# Mutating a nanobody against a DUF721 domain-containing protein

The target is a DUF721 domain-containing protein from a candidate division Zixibacteria bacterium.

Target sequence: MAREPEKIGGLIAGYLDKLGFSSRLGKQEAVLHWSEIVGPRIAQETQAVRIDGDTLVVKVTQAAWRQQLSFLKGELLAKLDSKLEKGCIKDIRFI

Starting nanobody, numbered sequentially along the chain: DVQLQASGGGSVQAGGSLRLSCVASQNPSSFLSVGWYRQVPGSQRERVALILEDFIDYAGSVEGRFTISRDNAKNSIYLQMNNLKPEDSAVYYCRANLDGQYWGQGTQVTVSS

Predicted structure:
Amino acid sequence: MAREPEKIGGLIAGYLDKLGFSSRLGKQEAVLHWSEIVGPRIAQETQAVRIDGDTLVVKVTQAAWRQQLSFLKGELLAKLDSKLEKGCIKDIRFI
Amino acid sequence: DVQLQASGGGSVQAGGSLRLSCVASQNPSSFLSVGWYRQVPGSQRERVALILEDFIDYAGSVEGRFTISRDNAKNSIYLQMNNLKPEDSAVYYCRANLDGQYWGQGTQVTVSS
């Protein structure tokens, strides 16, 4: 398999993309950059904690905010799609 | 108690323009989000334009032709609609999210070929 260094490098990068590593890195950006993505008002009451499949899990500090955020889910997904690769996060679970 | 009053609908020829207005009972910057939705009979409401904090987004079918804005001094949210097409004909609603979701009354937009 290791023929030429340049061919092997390109093949390995393409292989990693096929295994979904790029998608996982895009999903982790949602966790790492949640506060920048959603803005200060939402960030004060929430914390992105992990990725579960294609779902971003977000802890919410107050029960009243959980209901408000459920009404905003479609809008938050639109914002995630604009900041990340489209479709890498398909749902948000508020806990 | 948040109240929203939408207006500015009407009939126009294809290629024309309309501006919809939505007067809110409080400063629109206090809302988490504001948006415009539209609905034709027999279909679900679709989001046309959104302001969420500093993020602005449009449905693909209207991008480049419609502009959402707000004027906090006038407690108003606008939808400027340019280069209108017959498929833009619908009842348009403004929406705001604060401690719940609030909807304005619909305003009819009709675009003739």
């Amino acid at each position: 398999m290791a023929r030429e260094p340049e061919k092997i490098g390109g093949l390995i990068a393409g292989y990693l993309d096929k295994l979904g590593f790029s998608s996982r890195l895009g999903k982790q950006e949602a966790v790492l950059h949640w506060s920048e993505i959603v803005g200060p008002r939402i960030a004060q009451e929430t914390q992105a904690v992990r990725i579960d499949g294609d779902t971003l899990v977000v802890k919410v500090t107050q029960a009243a905010w959980r209901q408000q955020l459920s009404f905003l889910k479609g809008e938050l997904l639109a914002k995630l799609d604009s900041k990340l690769e489209k479709g890498c996060i398909k749902d948000i679970r508020f806990i | 108690d948040v109240q929203l009053q939408a207006s500015g609908g009407g009939s126009v020829q294809a290629g024309g323009s309309l501006r919809l207005s939505c007067v809110a009972s409080q400063n629109p910057s206090s809302f988490l989000s504001v948006g415009w939705y539209r609905q034709v009979p027999g279909s679900q409401r679709e989001r046309v334009a959104l302001i969420l904090e500093d993020f602005i987004d449009y449905a693909g079918s209207v991008e480049g032709r419609f502009t959402i804005s707000r004027d906090n001094a006038k407690n108003s949210i606008y939808l400027q609609m340019n280069n209108l097409k017959p498929e833009d004909s619908a009842v348009y609603y403004c929406r705001a999210n604060l401690d719940g979701q609030y909807w304005g009354q619909g305003t009819q937009v009709t675009v003739s070929s």

All structures and binding effects reported here come from prediction, not measurement.

## Trial 1: L52N

Leu52, in the binder's CDR2, rests against target Glu75 and Leu76. The predicted effect of L52N on target engagement is a reduction relative to the starting design, which remains the incumbent. The variant cannot be placed reliably on the target. Asparagine is close to leucine in size but polar, so it probably suits this partly hydrophobic surface less well.

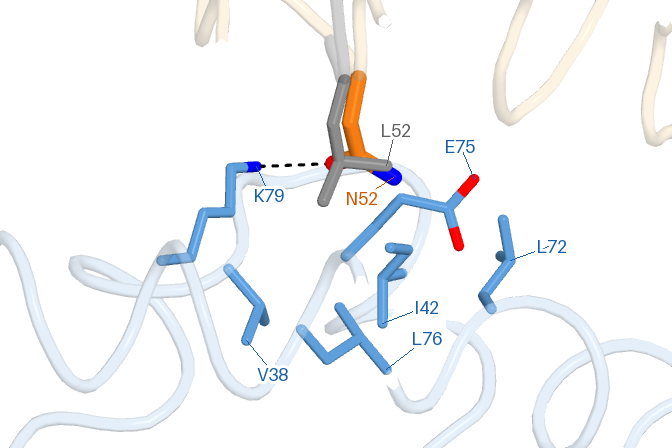
L52N near target Leu72, Glu75 and Leu76, with the old side chain gray, the new one orange and target residues blue. Here and below, any dashes link polar atoms that lie close in one sampled model; the text goes by what most predictions agree on, which may be fewer bonds.

## Trial 2: S30Q/S33K

In CDR1, Ser30 makes a backbone hydrogen bond with target Arg41, and Ser33 hydrogen-bonds to target Glu75. S30Q/S33K is predicted to be highly unfavorable for binding and is dropped. No dependable complex emerges. Lysine could in principle pair with glutamate, but it may be too long for a spot that serine already bridges. Gln30 could also be responsible.

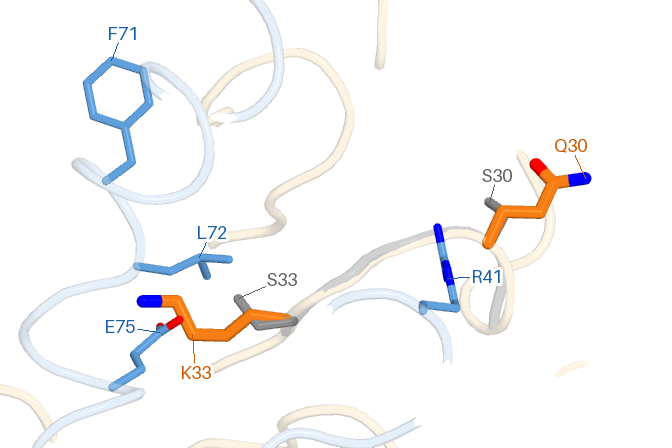
S30Q/S33K laid onto the incumbent's pose, near target Arg41 and Glu75.

## Trial 3: L98S

Leu98, in CDR3, meets target Gln68 through a backbone hydrogen bond. The L98S variant seems, by prediction, to bind about as strongly as the incumbent, and is not adopted. Ser98 keeps the bond, suggesting that the leucine side chain contributes little. Elsewhere, binder Glu53 gains a salt bridge with target Arg41, while binder Ser30 loses its bond to that arginine.

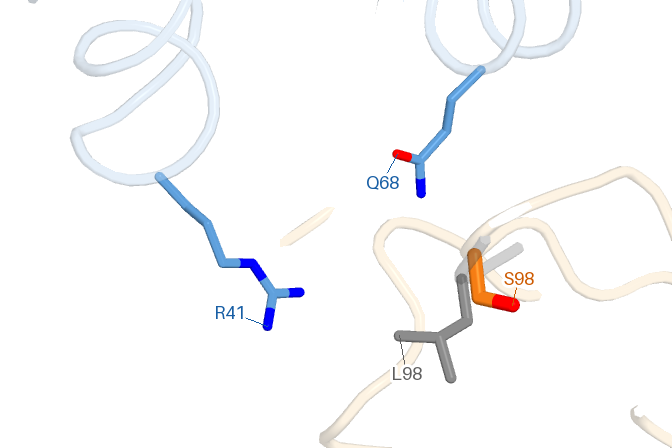
L98S with target Gln68 and Arg41.

## Trial 4: F55Y/N97W

Phe55 in CDR2 lies against target Ala78, Lys79 and Ser82. Asn97 in CDR3 touches target Leu72 and hydrogen-bonds to Glu75. F55Y/N97W gives a worse predicted binder, so the incumbent stays. The variant's position on the target is uncertain. Tryptophan may crowd the space that asparagine occupies, though its effect cannot be separated from that of the tyrosine hydroxyl.

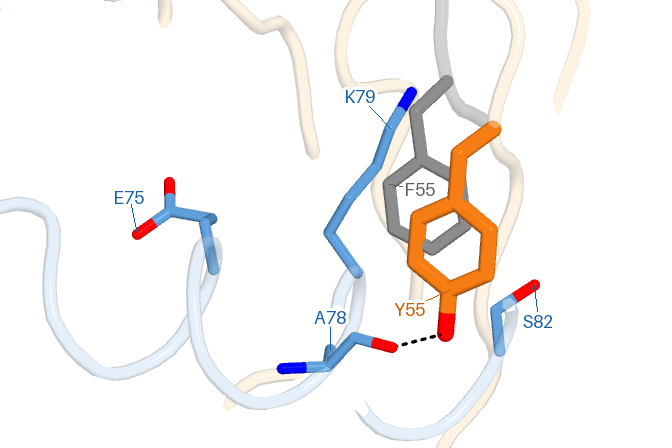
F55Y near target Glu75, Ala78, Lys79 and Ser82.

## Trial 5: F31R/S33K

Phe31 in CDR1 has a backbone hydrogen bond with target Arg41, and Ser33 bonds to target Glu75. With F31R/S33K, engagement is expected to be severely impaired, and the pair is discarded. No convincing binding mode is found. Lys33 is shared with trial 2, which makes it a suspect, but a new arginine near target Arg41 could also cause repulsion.

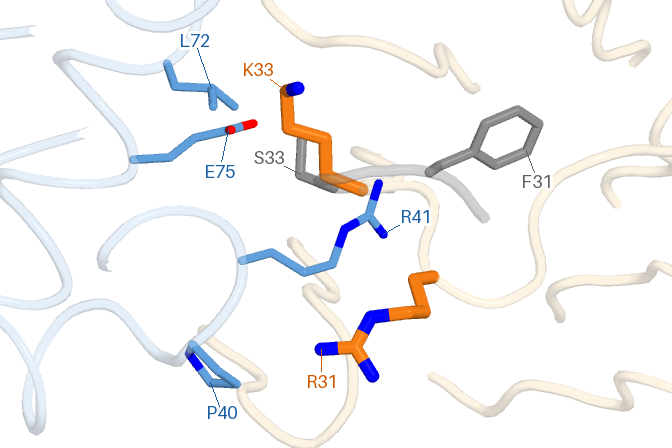
F31R/S33K laid onto the incumbent's pose, near target Pro40, Arg41 and Glu75.

## Trial 6: S33R/D57Y

Ser33 hydrogen-bonds to target Glu75, while Asp57 in CDR2 only grazes target Ala78. If the binder takes on S33R/D57Y, the complex is predicted to form far less readily, and the incumbent holds. The binding geometry is unresolved. Another long cation at position 33 accompanies a large loss, hinting that fit matters more there than charge, although Tyr57 may contribute.

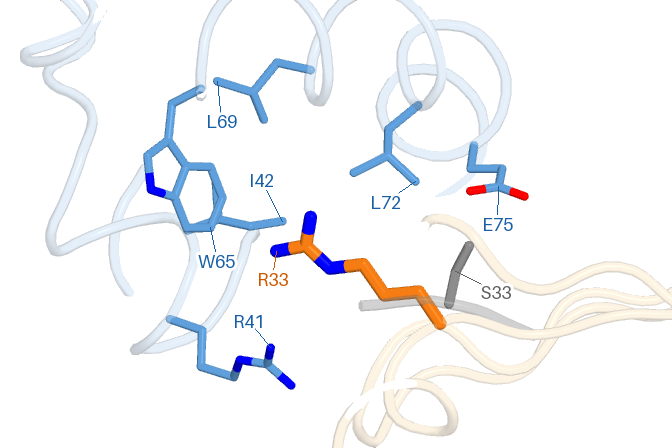
S33R laid onto the incumbent's pose, near target Trp65, Leu72 and Glu75.

## Trial 7: E53S

Glu53 in CDR2 leans on target Arg41. E53S reduces predicted engagement relative to the incumbent and is not kept. The model gives no trustworthy arrangement of the two chains. Serine may offer too little surface to the arginine or change the loop's preferred shape. The result does not establish that a negative charge is needed.

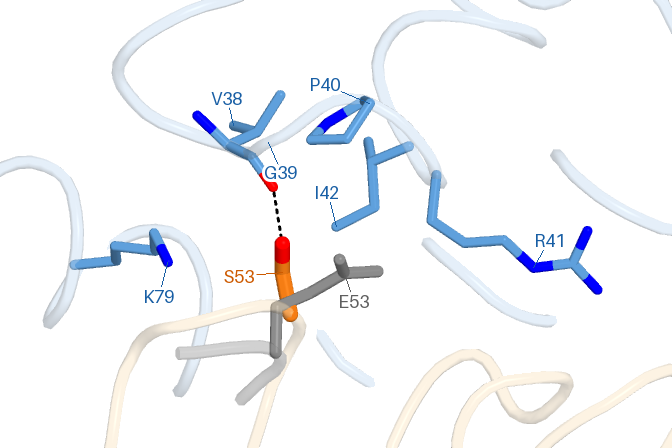
E53S near target Pro40, Arg41 and Ile42.

## Trial 8: S30T/N97V

Ser30 has its backbone bond with target Arg41, and Asn97 contacts target Leu72 and hydrogen-bonds to Glu75. S30T/N97V is predicted to be highly favorable for binding and becomes the incumbent.

Thr30 preserves the backbone bond. Val97 gives up the bond to Glu75 and nestles against target Phe71 and Leu72. The binder's framework Arg47 gains a hydrogen bond to the backbone of target Gly74, while binder Phe31 loses its bond to Arg41. A compact nonpolar side chain plausibly suits the Phe71 and Leu72 patch better than an amide, but neither mutation is tested alone.

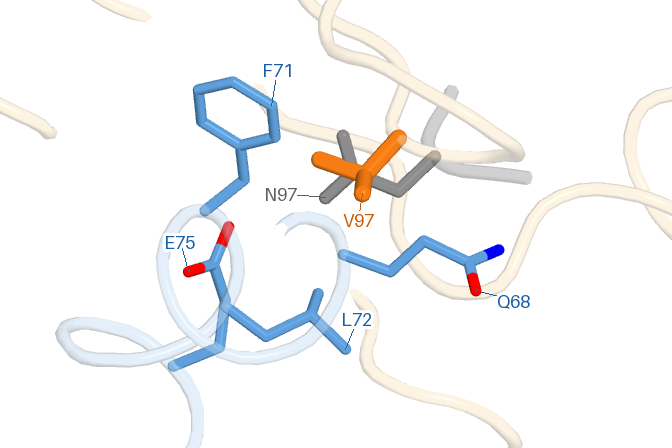
N97V with target Gln68, Phe71, Leu72 and Glu75.

## Trial 9: L52H/E53A

In the new incumbent, Leu52 touches target Leu72 and Glu75, and Glu53 touches target Arg41. The L52H/E53A variant appears in the prediction to bind far less strongly, and is set aside.

His52 retains only Glu75, while Ala53 contacts Arg41 and Ile42. Binder Ser33 loses its hydrogen bond to Glu75 and settles against Leu72, and binder Tyr37 bonds to Glu75 instead. Binder Asp54 reaches target Pro40, but the binder's Arg47 bond to Gly74 and Leu32 contact with Arg41 disappear. The pair seems to disturb the fit around Glu75 more than the new contacts can offset.

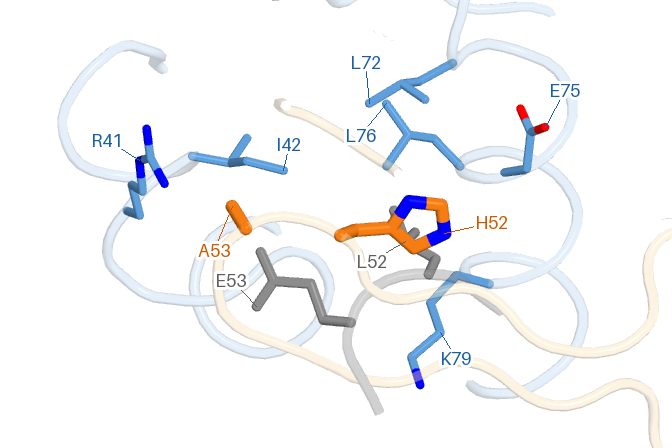
L52H/E53A with target Arg41, Ile42, Leu72 and Glu75.

## Trial 10: R95I

Arg95 in CDR3 forms a salt bridge with target Glu75 and a hydrogen bond to the backbone of target Phe71. R95I makes a much worse predicted binder and is rejected. It yields no credible complex. Isoleucine can supply neither interaction, so this single mutation suggests that the arginine is a polar anchor.

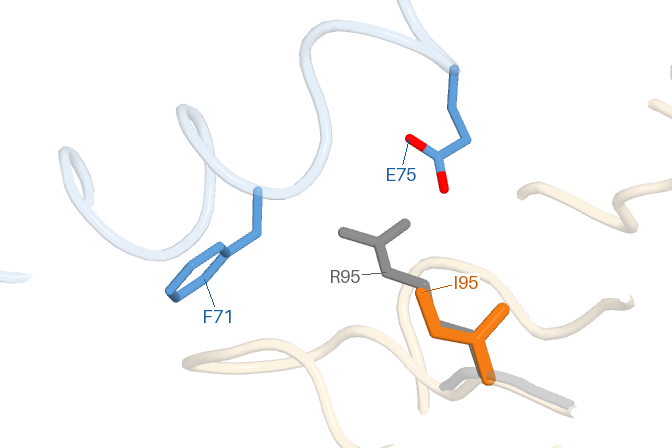
R95I laid onto the incumbent's pose, near target Phe71 and Glu75.

## Trial 11: L50M

Leu50 in CDR2 sits against target Glu75. With L50M, engagement is expected to be preserved at about the same level, and the incumbent keeps its leucine. Met50 makes the same contact. Either nonpolar side chain can apparently cover this part of the glutamate.

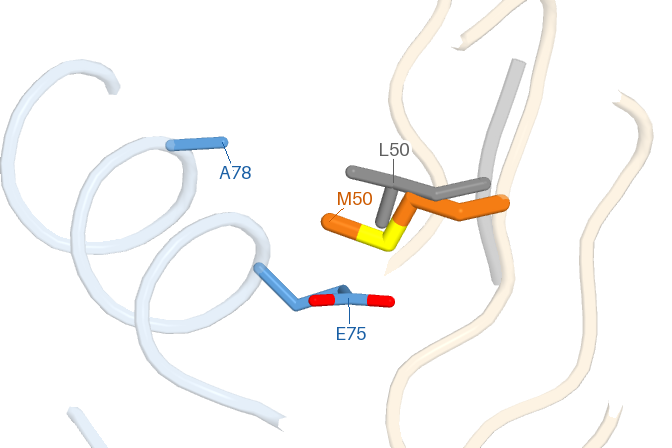
L50M with target Glu75 and Ala78.

## Trial 12: L52S/Q101L

Leu52 contacts target Leu72 and Glu75, and Gln101 in CDR3 lies on target Phe71. After L52S/Q101L, the complex is predicted to form far less readily, so neither mutation is retained. The variant has no well-defined placement. Serine removes most of leucine's nonpolar surface, a plausible cost given trial 1, but the share due to Leu101 is unknown.

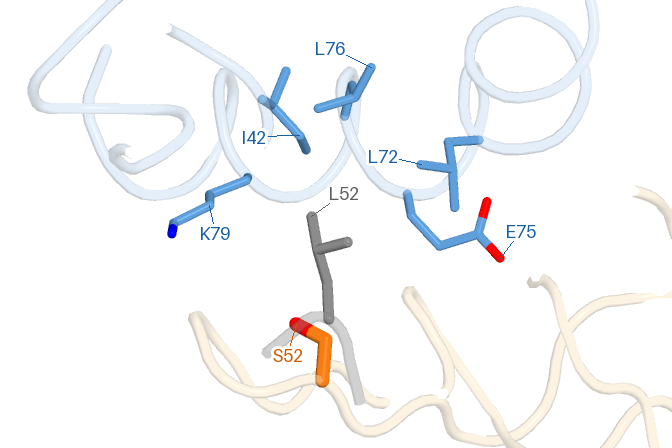
L52S laid onto the incumbent's pose, near target Leu72, Glu75 and Leu76.

## Trial 13: L52I

This mutation replaces Leu52, still against target Leu72 and Glu75, with its isomer. Predicted engagement for L52I is sharply reduced relative to the incumbent, which stays. Ile52 touches the same target residues, though neighboring binder Glu53 loses contact with Arg41. The contacts hardly explain so large a loss. Branching closer to the backbone may shift CDR2, which would mean that shape matters here as well as hydrophobicity.

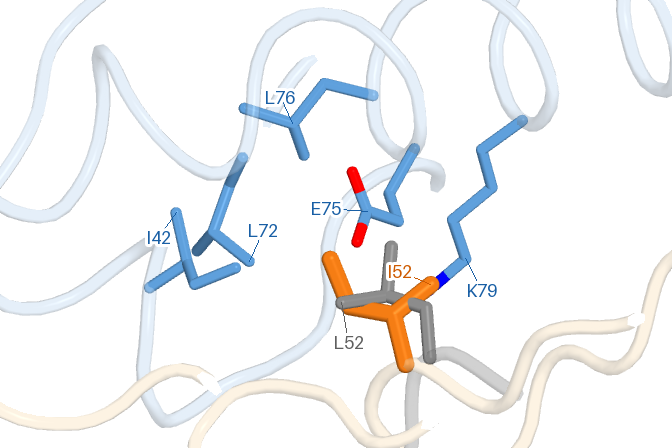
L52I with target Leu72, Glu75 and Leu76.

## Trial 14: T30I/Q101I

Thr30 makes a backbone bond with target Arg41, and Gln101 rests on target Phe71. T30I/Q101I is computed to be highly unfavorable for binding and is dropped.

Ile30 only brushes Arg41. Ile101 still touches Phe71, but binder Val97 no longer does. Binder Arg47 loses its bond to Gly74, while binder Leu52 picks up target Lys79. The interface appears to shift, and either isoleucine could be the cause.

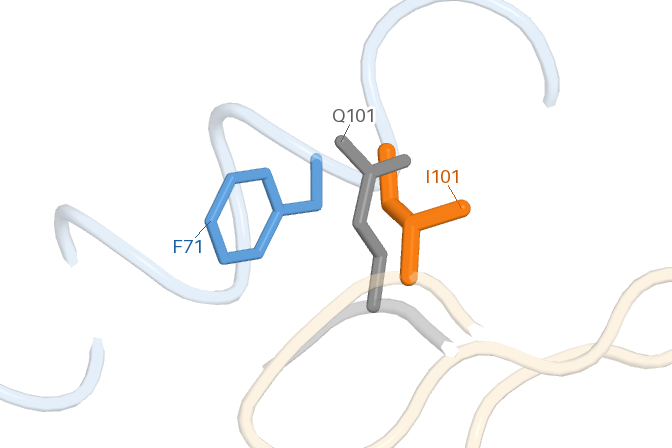
Q101I beside target Phe71.

## Trial 15: E53P/F55W

Glu53 lies against target Arg41, and Phe55 against target Ala78, Lys79 and Ser82. The E53P/F55W variant is predicted to bind more strongly and takes over as the incumbent.

Pro53 keeps the Arg41 contact. Trp55 reaches target Val38, Ile42, Glu75, Leu76 and Lys79, apparently filling a largely hydrophobic groove between helices. Binder Asp54 now touches target Gly39 and Pro40 and hydrogen-bonds to the Arg41 backbone. The binder's Leu32 contact with Arg41 and Arg47 bond to Gly74 are lost. Proline may hold the loop in a shape that lets the indole enter the groove, but the gain belongs to the pair.

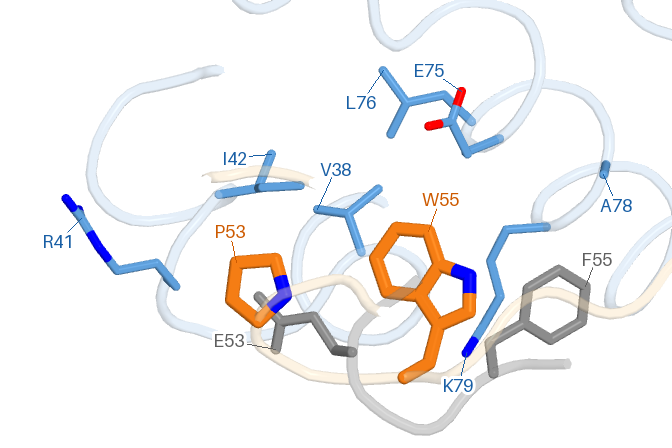
E53P/F55W with target Val38, Arg41, Ile42, Leu76 and Lys79.

## Trial 16: V97H/L98Y

Val97 sits on target Phe71 and Leu72, and Leu98 has a backbone bond with target Gln68. V97H/L98Y produces a much worse predicted binder and is not carried forward. The model cannot settle on a complex. As in trial 4, a ring at position 97 may be too bulky, although Tyr98 could also interfere.

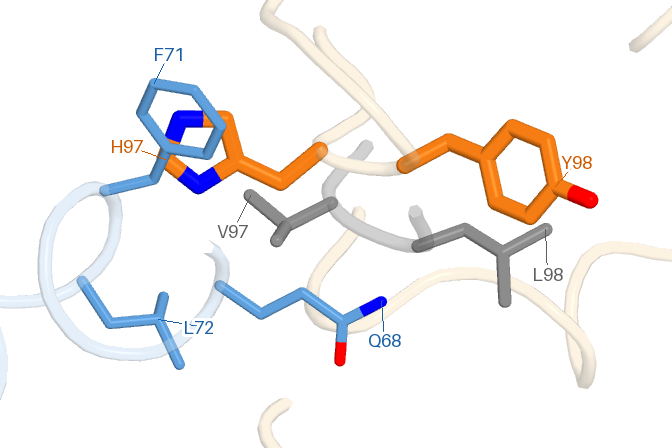
V97H/L98Y near target Gln68, Phe71 and Leu72.

## Trial 17: S33H/Q101A

Ser33 hydrogen-bonds to target Glu75, and Gln101 contacts target Phe71. If the binder takes on S33H/Q101A, its engagement is expected to be greatly impaired, so the incumbent is unchanged. No reliable bound structure results. Histidine may overfill the serine's space, and alanine may be too short to reach Phe71.

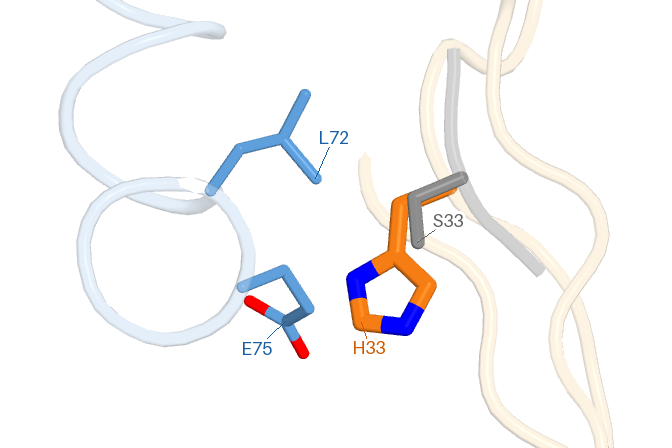
S33H near target Leu72 and Glu75.

## Trial 18: D99G

Asp99 in CDR3 makes only glancing contact with target Gln68. With D99G, the complex is predicted to form more readily, and this variant becomes the incumbent.

Gly99 makes a backbone hydrogen bond with Gln68, replacing the one from binder Leu98, and binder Leu52 loses contact with target Leu72. This exchange does not clearly explain the gain. Glycine may let the loop turn more comfortably, or removing the charge may lower the cost of shedding water.

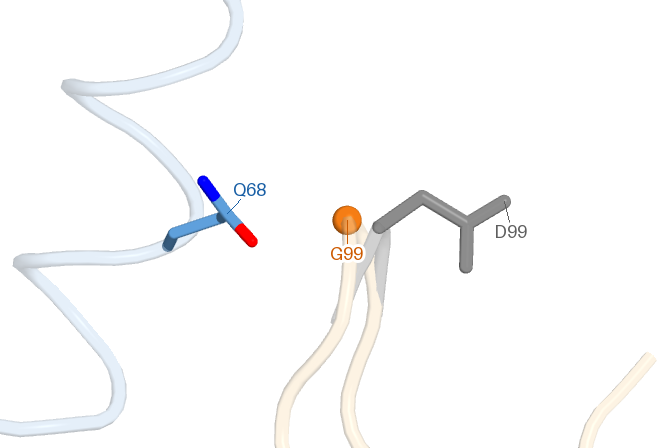
D99G beside target Gln68.

## The best design

The best design carries S30T/E53P/F55W/N97V/D99G. It is predicted to bind far better than the starting nanobody, and its interface is modelled with confidence.

Final sequence: DVQLQASGGGSVQAGGSLRLSCVASQNPSTFLSVGWYRQVPGSQRERVALILPDWIDYAGSVEGRFTISRDNAKNSIYLQMNNLKPEDSAVYYCRAVLGGQYWGQGTQVTVSS

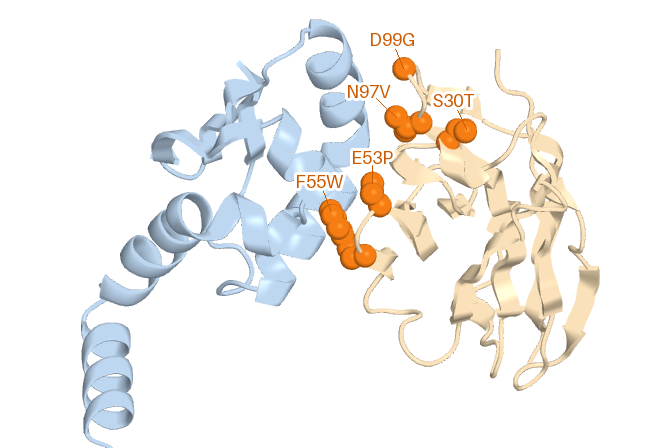
The final complex, with the target pale blue, the binder pale orange and side chains that differ from the start as orange spheres.

## What this target wants from a binder

The predictions favor an interface centered on target Glu75. Binder Arg95 supplies a salt bridge and also bonds to the Phe71 backbone, while the small Ser33 supplies a hydrogen bond. Binder Leu50, Leu52 and Asp57 lie around the glutamate. Methionine is tolerated at position 50, but position 52 appears to need leucine's particular shape.

On the target's Trp65, Gln68, Phe71 and Leu72 surface, the favored design places Leu32, a compact nonpolar Val97 and Gln101, with Gly99 offering its backbone to Gln68. On the other side, Pro53 and Trp55 are favored together. The indole meets target Val38, Ile42 and Leu76, and binder Asp54 bonds to the Arg41 backbone.

The clearest changes to avoid are R95I and replacement of Leu52, even by isoleucine. The predictions also disfavor serine at position 53. Larger side chains at 33, rings at 97 and replacements of Gln101 look risky too, though that evidence comes only from paired mutations.